Substitutions in a minibinder against a Streptomyces toxin-domain protein

The target was a polymorphic toxin type 30 domain-containing protein from Streptomyces.

Target sequence: MTNPHAWADPLGLAPCPSRVEGGGWDVRGRNPLDIVPGDAEMRTLKPDPNGGAQKGVEYKWQDSETGNTVRLRVHDKDGTAPPGSNAANGGIYRLSIGGRYQDEAGNLYHRQVHNPNSPNYNDNAAHATHIPWPTQFPLPY

Starting binder sequence: PPSVIWYFREALSGWDDIRYYFDDNGELTAETLRRALARARARGADEEDILALQDRYDYLAAA

Here is the predicted structure of the unmutated complex.
């Protein structure tokens, strides 16, 4: 390794978001789109006829470190979301790696944290993995 | 709690033709998920997508 301590931004901008132990990205204070590679597959959300989200995008790519599928899904406020949830209050994003969702700090959670019949049920994680879109950054949709 | 159904619906909304996930009343049911799961398997969907549909089916079928 020719540069053992170089974490500086080589282009004079901000450094890329860091990967944390466990494989997630710490995206606090960052544009979540900063992790999306230029060759990611992109699709546009179809409006939910049942009154849910009406606008959004999903980016999909393979994690070069693990080979797992990564999805970054962003959508607008969802009128059908539970009162007090982040999605009920505004646009949110979800970031998943290999079917596991992360919170904003990069902690990965079990795919069944939403399921009260699962031993992995964790309502705080279910909430934390629906991350408010940071309002200082433009929406990708 | 009512919020669990929203989490199941939200993960399915908008990414495929959503009529495969919901019945004529707009409800997510074990029957619609059975059909959606069969369709996803037939089309060769990613394993994590299959697992996610299976988890939802198992929940609704047990209810």
């Amino acid at each position: 390794m020719t540069n053992p301590h170089a974490w500086a931004d080589p282009l004079g901008l901000a450094p890329c978001p860091s990967r944390v132990e466990g494989g997630g990205w710490d995206v606090r204070g960052r544009n979540p789109l900063d992790i999306v590679p230029g060759d990611a597959e992109m699709r546009t959300l179809k409006p939910d006829p049942n009154g849910g989200a009406q606008k959004g995008v999903e980016y999909k790519w393979q994690d070069s470190e693990t080979g797992n599928t990564v999805r970054l899904r962003v959508h607008d406020k969802d009128g059908t979301a539970p009162p007090g949830s982040n999605a009920a209050n505004g646009g949110i994003y979800r970031l998943s790696i290999g079917g596991r969702y992360q919170d904003e700090a990069g902690n990965l959670y079990h795919r069944q944290v939403h399921n009260p019949n699962s031993p992995n049920y964790n309502d705080n994680a279910a909430h934390a993995t629906h991350i408010p879109w940071p309002t200082q950054f433009p929406l990708p949709y | 709690p009512p919020s669990v159904i929203w989490y199941f619906r939200e993960a399915l909304s908008g990414w495929d033709d959503i009529r495969y996930y919901f019945d004529d009343n707009g409800e997510l049911t074990a029957e619609t998920l059975r059909r959606a799961l069969a369709r996803a398997r037939a089309r060769g969907a990613d394993e994590e997508d299959i697992l996610a549909l299976q988890d939802r089916y198992d929940y609704l079928a047990a209810a």

All structures and effects on binding described here were computed rather than measured.

The predicted outcome of aspartate in place of Gly14 and leucine in place of Asp16, both in a binder loop, was poorer engagement than in the starting design, which remained the reference. Asp14 formed a salt bridge with target Arg73 but lay near the like charge of target Glu58. Leu16 gave up a salt bridge to target Arg43 and made a backbone hydrogen bond to Lys46. Repulsion, or a hydrophobic side chain among charged residues, may have offset the new bonds.

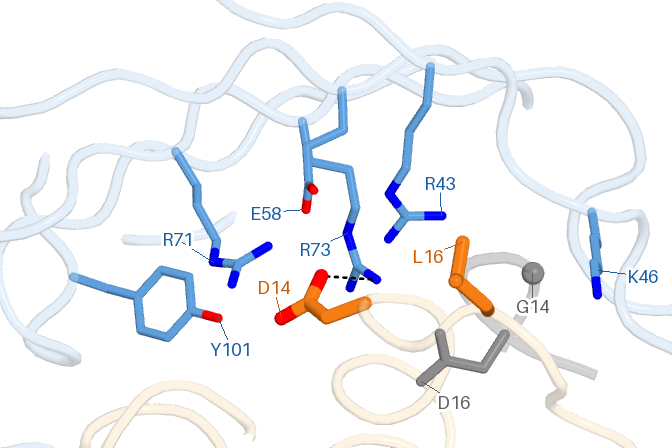
Aspartate in place of Gly14 and leucine in place of Asp16 near target Arg43, Lys46, Glu58 and Arg73, with the old binder overlaid on the new pose, old side chains gray, new ones orange and target residues blue. Throughout, dashed lines are the polar contacts of just the one model drawn; the text counts only contacts that most of the models share.

Introducing methionine in place of loop residue Phe22 and serine in place of Glu48 in helix 3 lowered predicted binding. Phe22 had only grazed target Asn50, whereas Glu48 had hydrogen-bonded to target Thr69 and rested against Gly99. The variant could not be placed reliably on the target, so no new contacts could explain the loss.

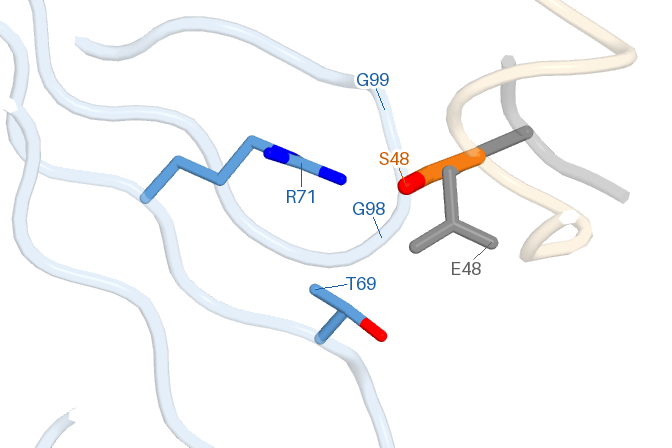
Serine in place of Glu48, with target Thr69, Arg71 and Gly99.

Predicted affinity was reduced with arginine in place of Tyr7 in helix 1 and aspartate in place of loop residue Ala45. Tyr7 had lain against target His114, Ala126 and His130. Arginine kept the first two contacts and paired with target Asp123, but lost His130, suggesting that a salt bridge was a poor exchange for that packing. Position 45 made no lasting contact in either form.

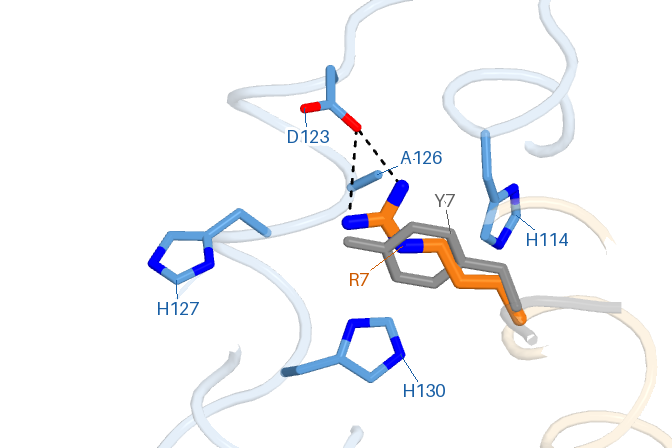
Arginine in place of Tyr7, with target His114, Asp123, Ala126 and His130.

With glutamine in place of loop residue Arg19 and phenylalanine in place of Arg56 in helix 3, the modelled association improved greatly, and this variant became the reference. Neither position touched the target consistently before or after. Elsewhere, binder Phe8 gained packing against target Asn115, and binder Glu10 gained a backbone hydrogen bond to target Arg73 and packing against Arg94. Removing two positive charges may have suited this arginine-rich site, or helix 1 may have settled better, but neither substitution could be credited alone.

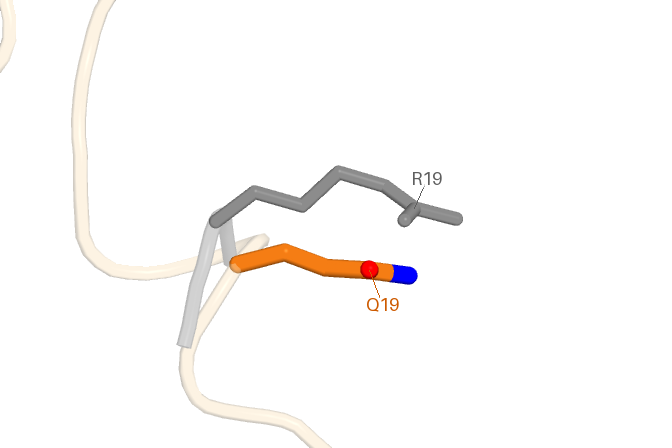
Glutamine in place of Arg19, with no target residue near enough to be drawn.

Against the new reference, threonine in place of Phe8 and tyrosine in place of Arg9, both in helix 1, were computed to be strongly negative for binding. Thr8 traded aromatic packing against target His114 and Asn115 for a hydrogen bond to His114. Tyr9 still hydrogen-bonded to target Asp48, but lacked arginine's salt bridge to it and its bond to Thr80. Neutral hydrogen bonds apparently did not make up for the ring and the charge pair.

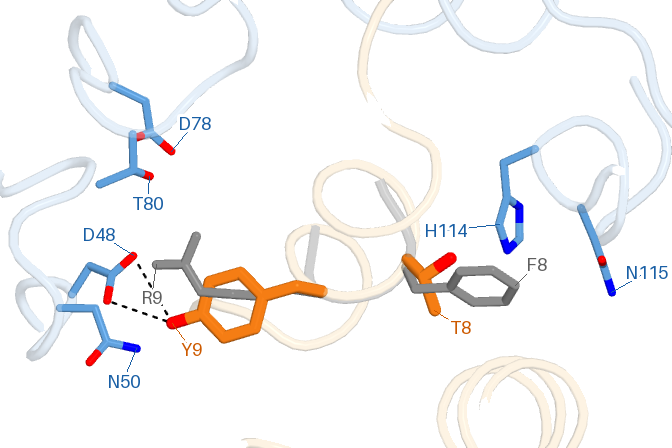
Threonine in place of Phe8 and tyrosine in place of Arg9, with target Asp48, Thr80, His114 and Asn115.

With leucine in place of Phe8 and phenylalanine in place of Asp16, the binder's predicted hold loosened sharply. Leu8 reached target His114 but not Asn115, and Phe16 lost the salt bridge to target Arg43 and only brushed Lys46. New bonds from binder Gly14 and Asp17 to target Lys46 did not compensate. Hydrophobicity alone may have been insufficient at position 8 and unhelpful at position 16.

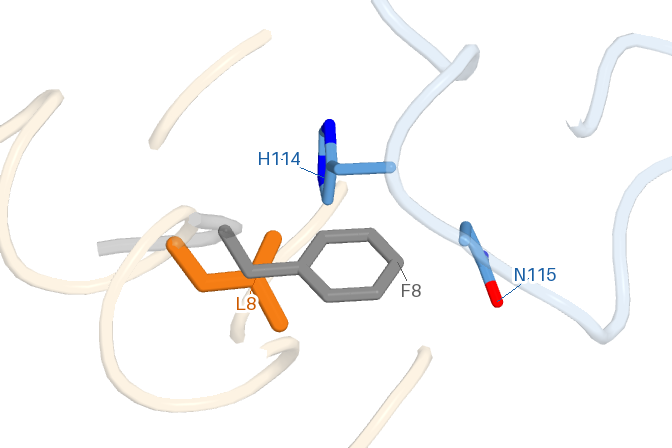
Leucine in place of Phe8, with target His114 and Asn115.

The predicted outcome of leucine in place of Tyr7 and tyrosine in place of Phe8 was a large loss of engagement. Leu7, like arginine before it, retained target His114 and Ala126 but missed His130. Tyr8 stayed against target His114 and hydrogen-bonded to Asn115 instead of packing against it. Reduced packing at both positions was a plausible cause.

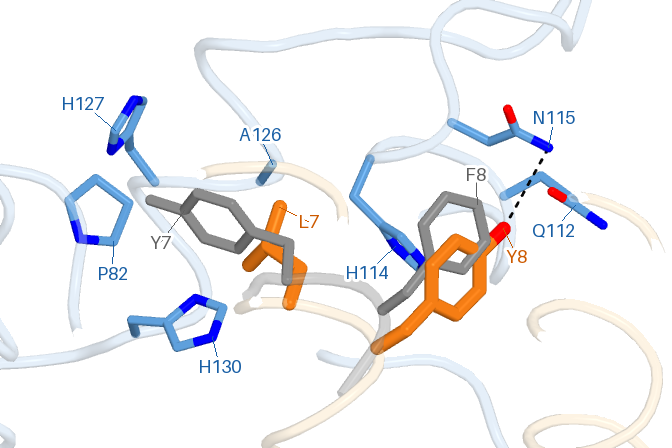
Leucine in place of Tyr7 and tyrosine in place of Phe8, with target His114, Asn115, Ala126 and His130.

Introducing tyrosine in place of Trp6 and glycine in place of Glu10, both in helix 1, lowered computed binding. Trp6 had hydrogen-bonded to target Asp78 and covered Asp78, Thr80, Ala81, Pro82, Ala87 and His130. The smaller ring lost that bond and the Thr80 and Ala87 contacts. Gly10 kept backbone bonds to target Arg73 and Arg94 but had no side chain to reach His75 or His130. Glycine also tends to destabilize helices.

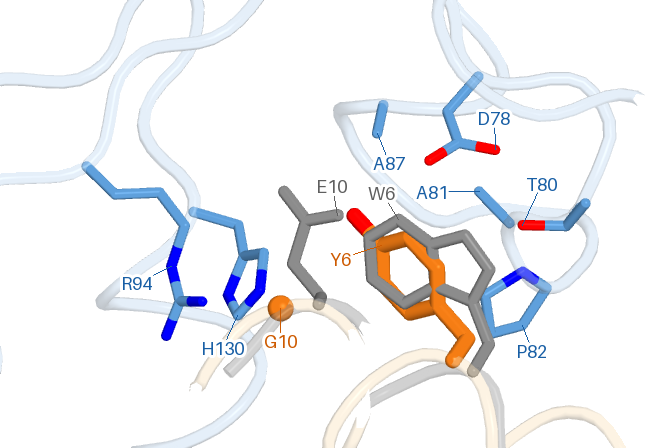
Tyrosine in place of Trp6 and glycine in place of Glu10, with target Asp78, Pro82, Arg94 and His130.

Predicted affinity was essentially unchanged with serine in place of Glu10 and leucine in place of Ala11, and the reference was retained. Ser10 kept the backbone bonds, hydrogen-bonded to target His130 instead of His75, and removed a negative charge near target Asp78. Leu11 packed against target Tyr101 and His114, which alanine had scarcely reached. These gains may have balanced the loss of glutamate's packing and of the contact between binder Leu51 and target Arg111.

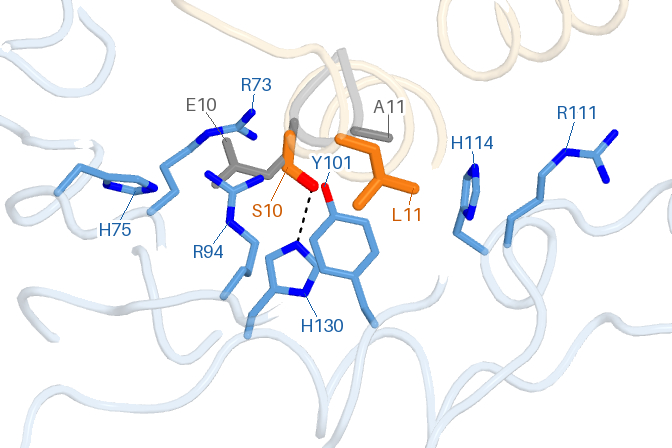
Serine in place of Glu10 and leucine in place of Ala11, with target Arg73, Arg94, Tyr101, His114 and His130.

With valine in place of Ala11 and isoleucine in place of Asp55 in helix 3, the modelled association deteriorated severely. Asp55 had formed a salt bridge with target Arg111 and a hydrogen bond with Gln112, neither of which an isoleucine side chain can make. Valine, branched close to the backbone, suits helices less well than alanine or leucine. Either could have mattered, but no dependable complex emerged.

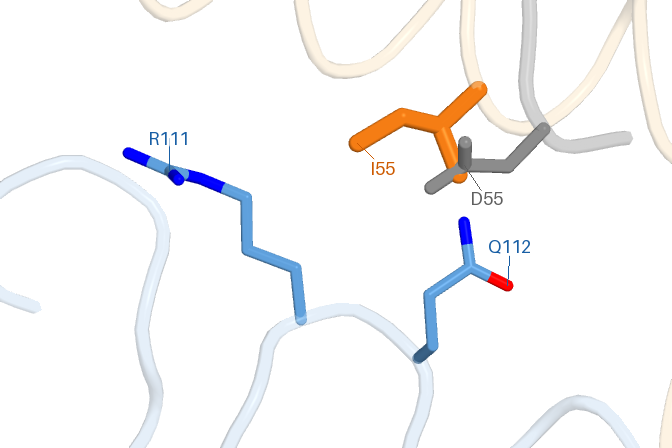
Isoleucine in place of Asp55, with target Arg111 and Gln112.

Glutamate in place of Asp16 and lysine in place of Glu48 were computed to be roughly neutral for binding and were not kept. Glu16 lost the salt bridge to target Arg43 and made a backbone bond to Lys46. Lys48 turned a salt bridge with target Arg71 into a like-charge approach, yet still lay against Arg71 and Gly99 and added packing and a hydrogen bond to Tyr101. Neither salt bridge therefore appeared indispensable when other contacts replaced it.

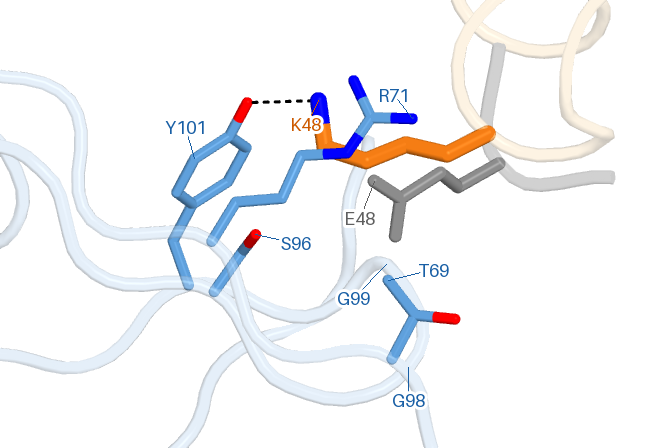
Lysine in place of Glu48, with target Arg71, Gly99 and Tyr101.

With arginine in place of Trp6 and tryptophan in place of Leu51 in helix 3, the predicted hold loosened. Arg6 ran along target Thr80, Ala81 and Pro82 and bonded to the Ala81 backbone, but lost Asp78, Ala87 and His130. Trp51 kept target Arg111 and added Gly99, while binder Glu10 lost its backbone bond to target Arg73 and its packing against Arg94. A flexible chain probably covered the surface around position 6 less well than the broad indole ring.

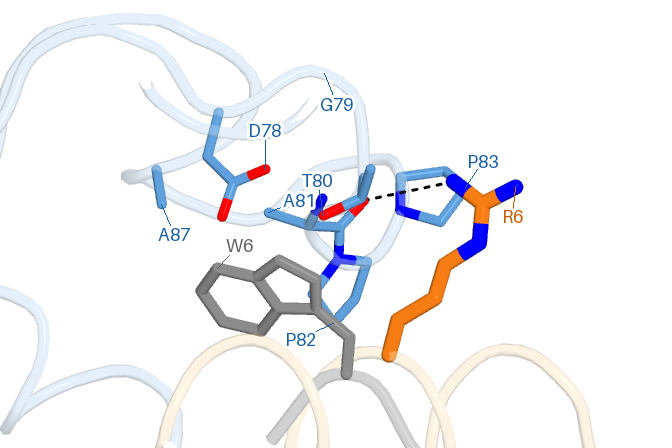
Arginine in place of Trp6, with target Asp78, Thr80, Ala81, Pro82 and Ala87.

The computed outcome of tyrosine in place of Glu10 and serine in place of Leu51 was a large loss of engagement. Tyr10 lay against target His75 and Arg94 but lost the hydrogen bonds to His75 and Arg73 and the contact with His130. Ser51 scarcely reached target Arg111. Because that Arg111 contact had disappeared earlier without net cost, a poor fit of the bulky ring seemed plausible, although it was not isolated.

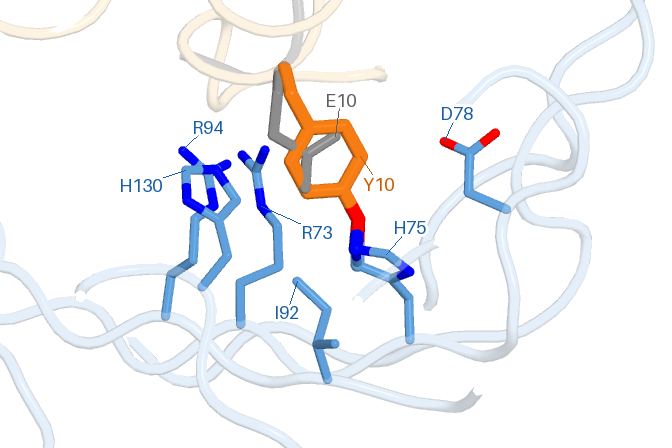
Tyrosine in place of Glu10, with target Arg73, His75, Arg94 and His130.

Introducing valine in place of Tyr7 and methionine in place of Leu12, both in helix 1, greatly lowered predicted binding. Leu12 had bonded to target Arg73 through its backbone, and valine was probably too short to span target His114, Ala126 and His130 as tyrosine had. The variant's placement was too uncertain to confirm this.

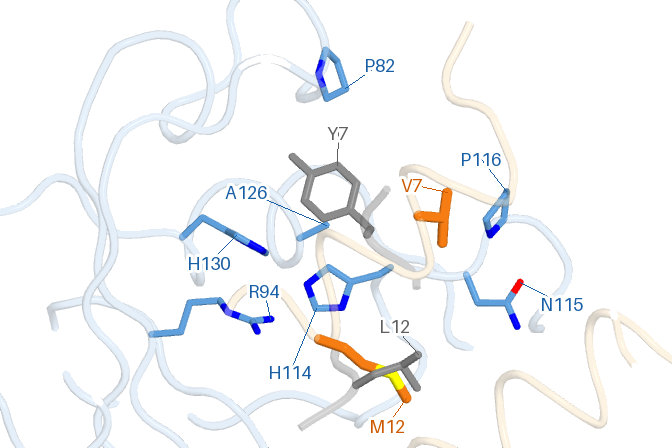
Valine in place of Tyr7 and methionine in place of Leu12, with target His114, Ala126 and His130.

Predicted affinity was reduced with tyrosine in place of Phe8 and glutamine in place of Arg9. Tyr8 kept target His114 and hydrogen-bonded to Gln112 and Asn115, but again lost the packing against Asn115. Gln9 gave up target Asp48 and Thr80 without finding another partner, and binder Trp15 came away from target Leu45 and Arg73. The added hydrogen bonds apparently fell short of what was lost.

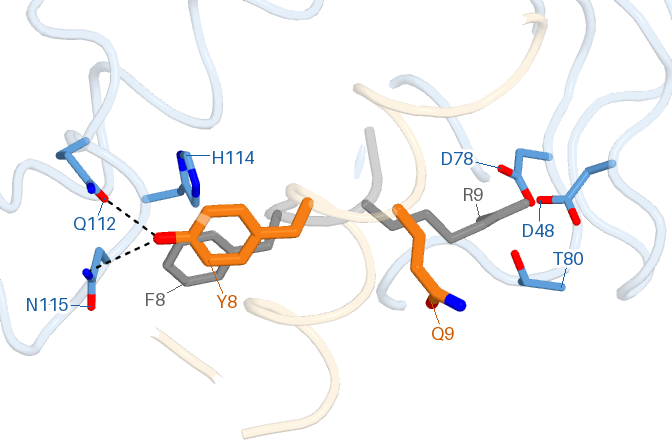
Tyrosine in place of Phe8 and glutamine in place of Arg9, with target Asp48, Gln112, His114 and Asn115.

With alanine in place of loop residue Asp46 and asparagine in place of Tyr59 in helix 3, the modelled association deteriorated severely. Asp46 had paired with target Lys60 and Arg71, and Tyr59 had rested on target Pro116 and Asn117. No reliable arrangement was obtained, so the lost charge and the lost ring both remained possible causes.

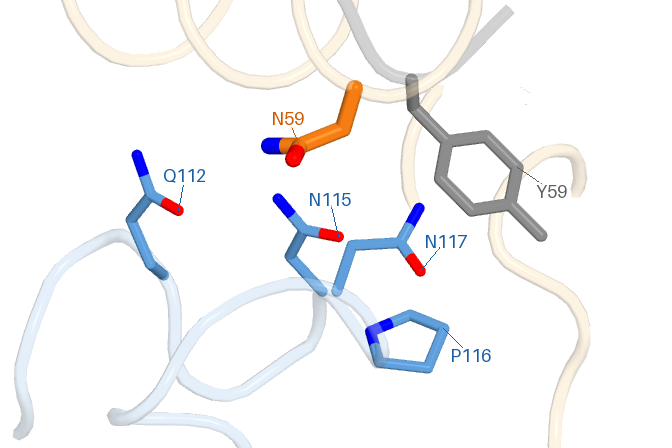
Asparagine in place of Tyr59, with target Pro116 and Asn117.

Glutamate in place of Ser3 in helix 1 and isoleucine in place of loop residue Tyr21 were computed to be positive for binding, and this variant became the reference. Glu3 lay against target Pro82 as serine had, and position 21 had no persistent target partner in either form. Binder Trp6, Arg9 and Ser13 gained hydrogen bonds to target Thr80, Asn50 and Arg73, respectively, while Arg9 and Ser13 lost those to target Thr80 and Arg71. The substituted residues' own contacts did not explain the gain.

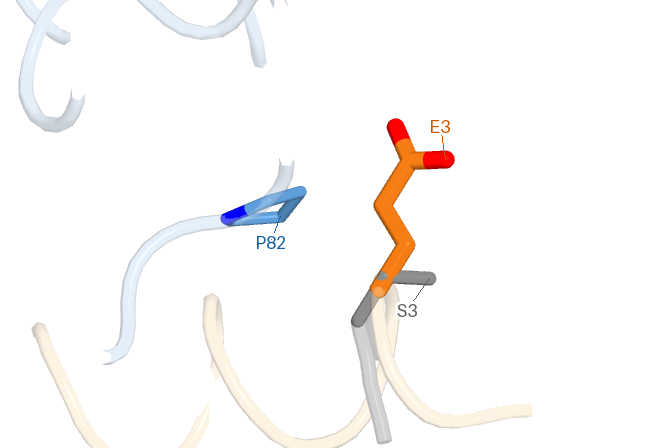
Glutamate in place of Ser3, with target Pro82.

With asparagine in place of both Arg9 and Leu12, the predicted hold loosened sharply. Arg9 had paired with target Asp48 and bonded to the Asn50 backbone, whereas Leu12 had only skimmed target Arg73. Neither asparagine kept a target contact, and the backbone bond between binder Gly14 and target Lys46 also disappeared. The missing salt bridge and asparagine's low helix propensity may both have contributed.

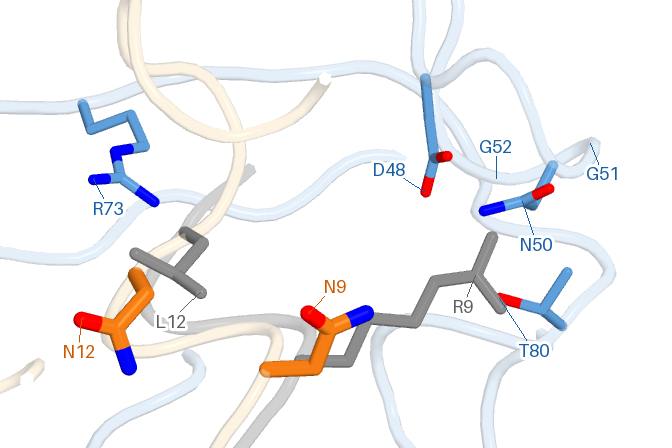
Asparagine in place of Arg9 and Leu12, with target Asp48, Asn50 and Arg73.

The predicted outcome of methionine in place of Tyr7 and tyrosine in place of Phe22 was no appreciable change in engagement, and the reference stood. Unlike arginine and leucine, Met7 preserved the contact with target His130 as well as His114 and Ala126, and it added His127. Tyr22 remained against target Pro49 and Asn50 and gained packing and a hydrogen bond with Asp48. Reaching His130 thus seemed more important at position 7 than being aromatic.

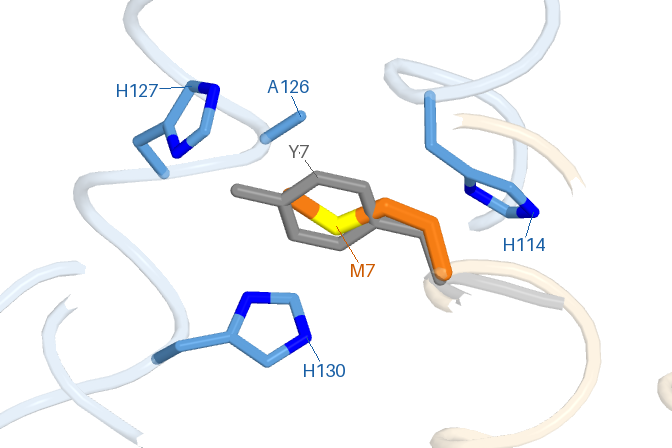
Methionine in place of Tyr7, with target His114, Ala126, His127 and His130.

The best design carried glutamate in place of Ser3, glutamine in place of Arg19, isoleucine in place of Tyr21 and phenylalanine in place of Arg56. It was predicted to bind far better than the starting design, through a confidently modelled interface in which Gln19 now hydrogen-bonded to target Lys46.

Final binder sequence: PPEVIWYFREALSGWDDIQYIFDDNGELTAETLRRALARARARGADEEDILALQDFYDYLAAA

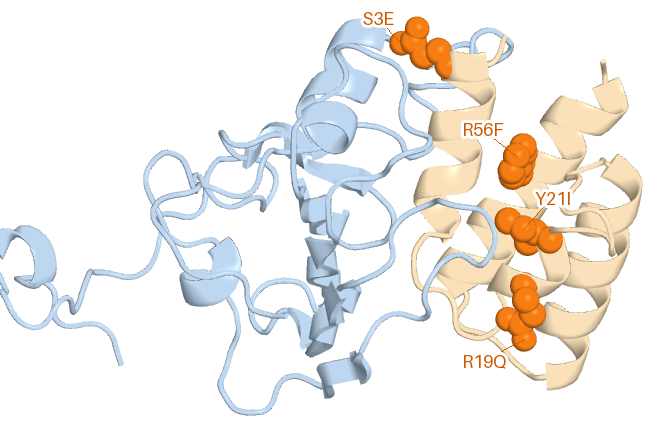
The whole final complex, with the target pale blue, the binder pale orange and the side chains that differ from the start as orange spheres.

Because substitutions came in pairs, preferences at single positions remained inferences. The predictions favored an interface carried by binder helix 1: tryptophan at position 6 against target Asp78, Pro82 and their neighbours, tyrosine or methionine at 7 reaching target His130, phenylalanine at 8 against target His114 and Asn115, and arginine at 9 paired with target Asp48. Position 10 suited a polar side chain able to bond to target His75 or His130, either glutamate or, alongside leucine at 11, serine.

Around this helix, the favored designs kept acidic residues at binder positions 46, 49 and 55 facing target Lys60, Arg71 and Arg111, and tyrosine at 59 against target Pro116 and Asn117. The predictions disfavored variants with hydrophobic residues at 16 or 55, neutral residues at 9, glycine or tyrosine at 10, or reduced packing at 6 to 8, even when new polar bonds formed. They favored leaving these central side chains intact and varying positions at the edge of the interface or outside it.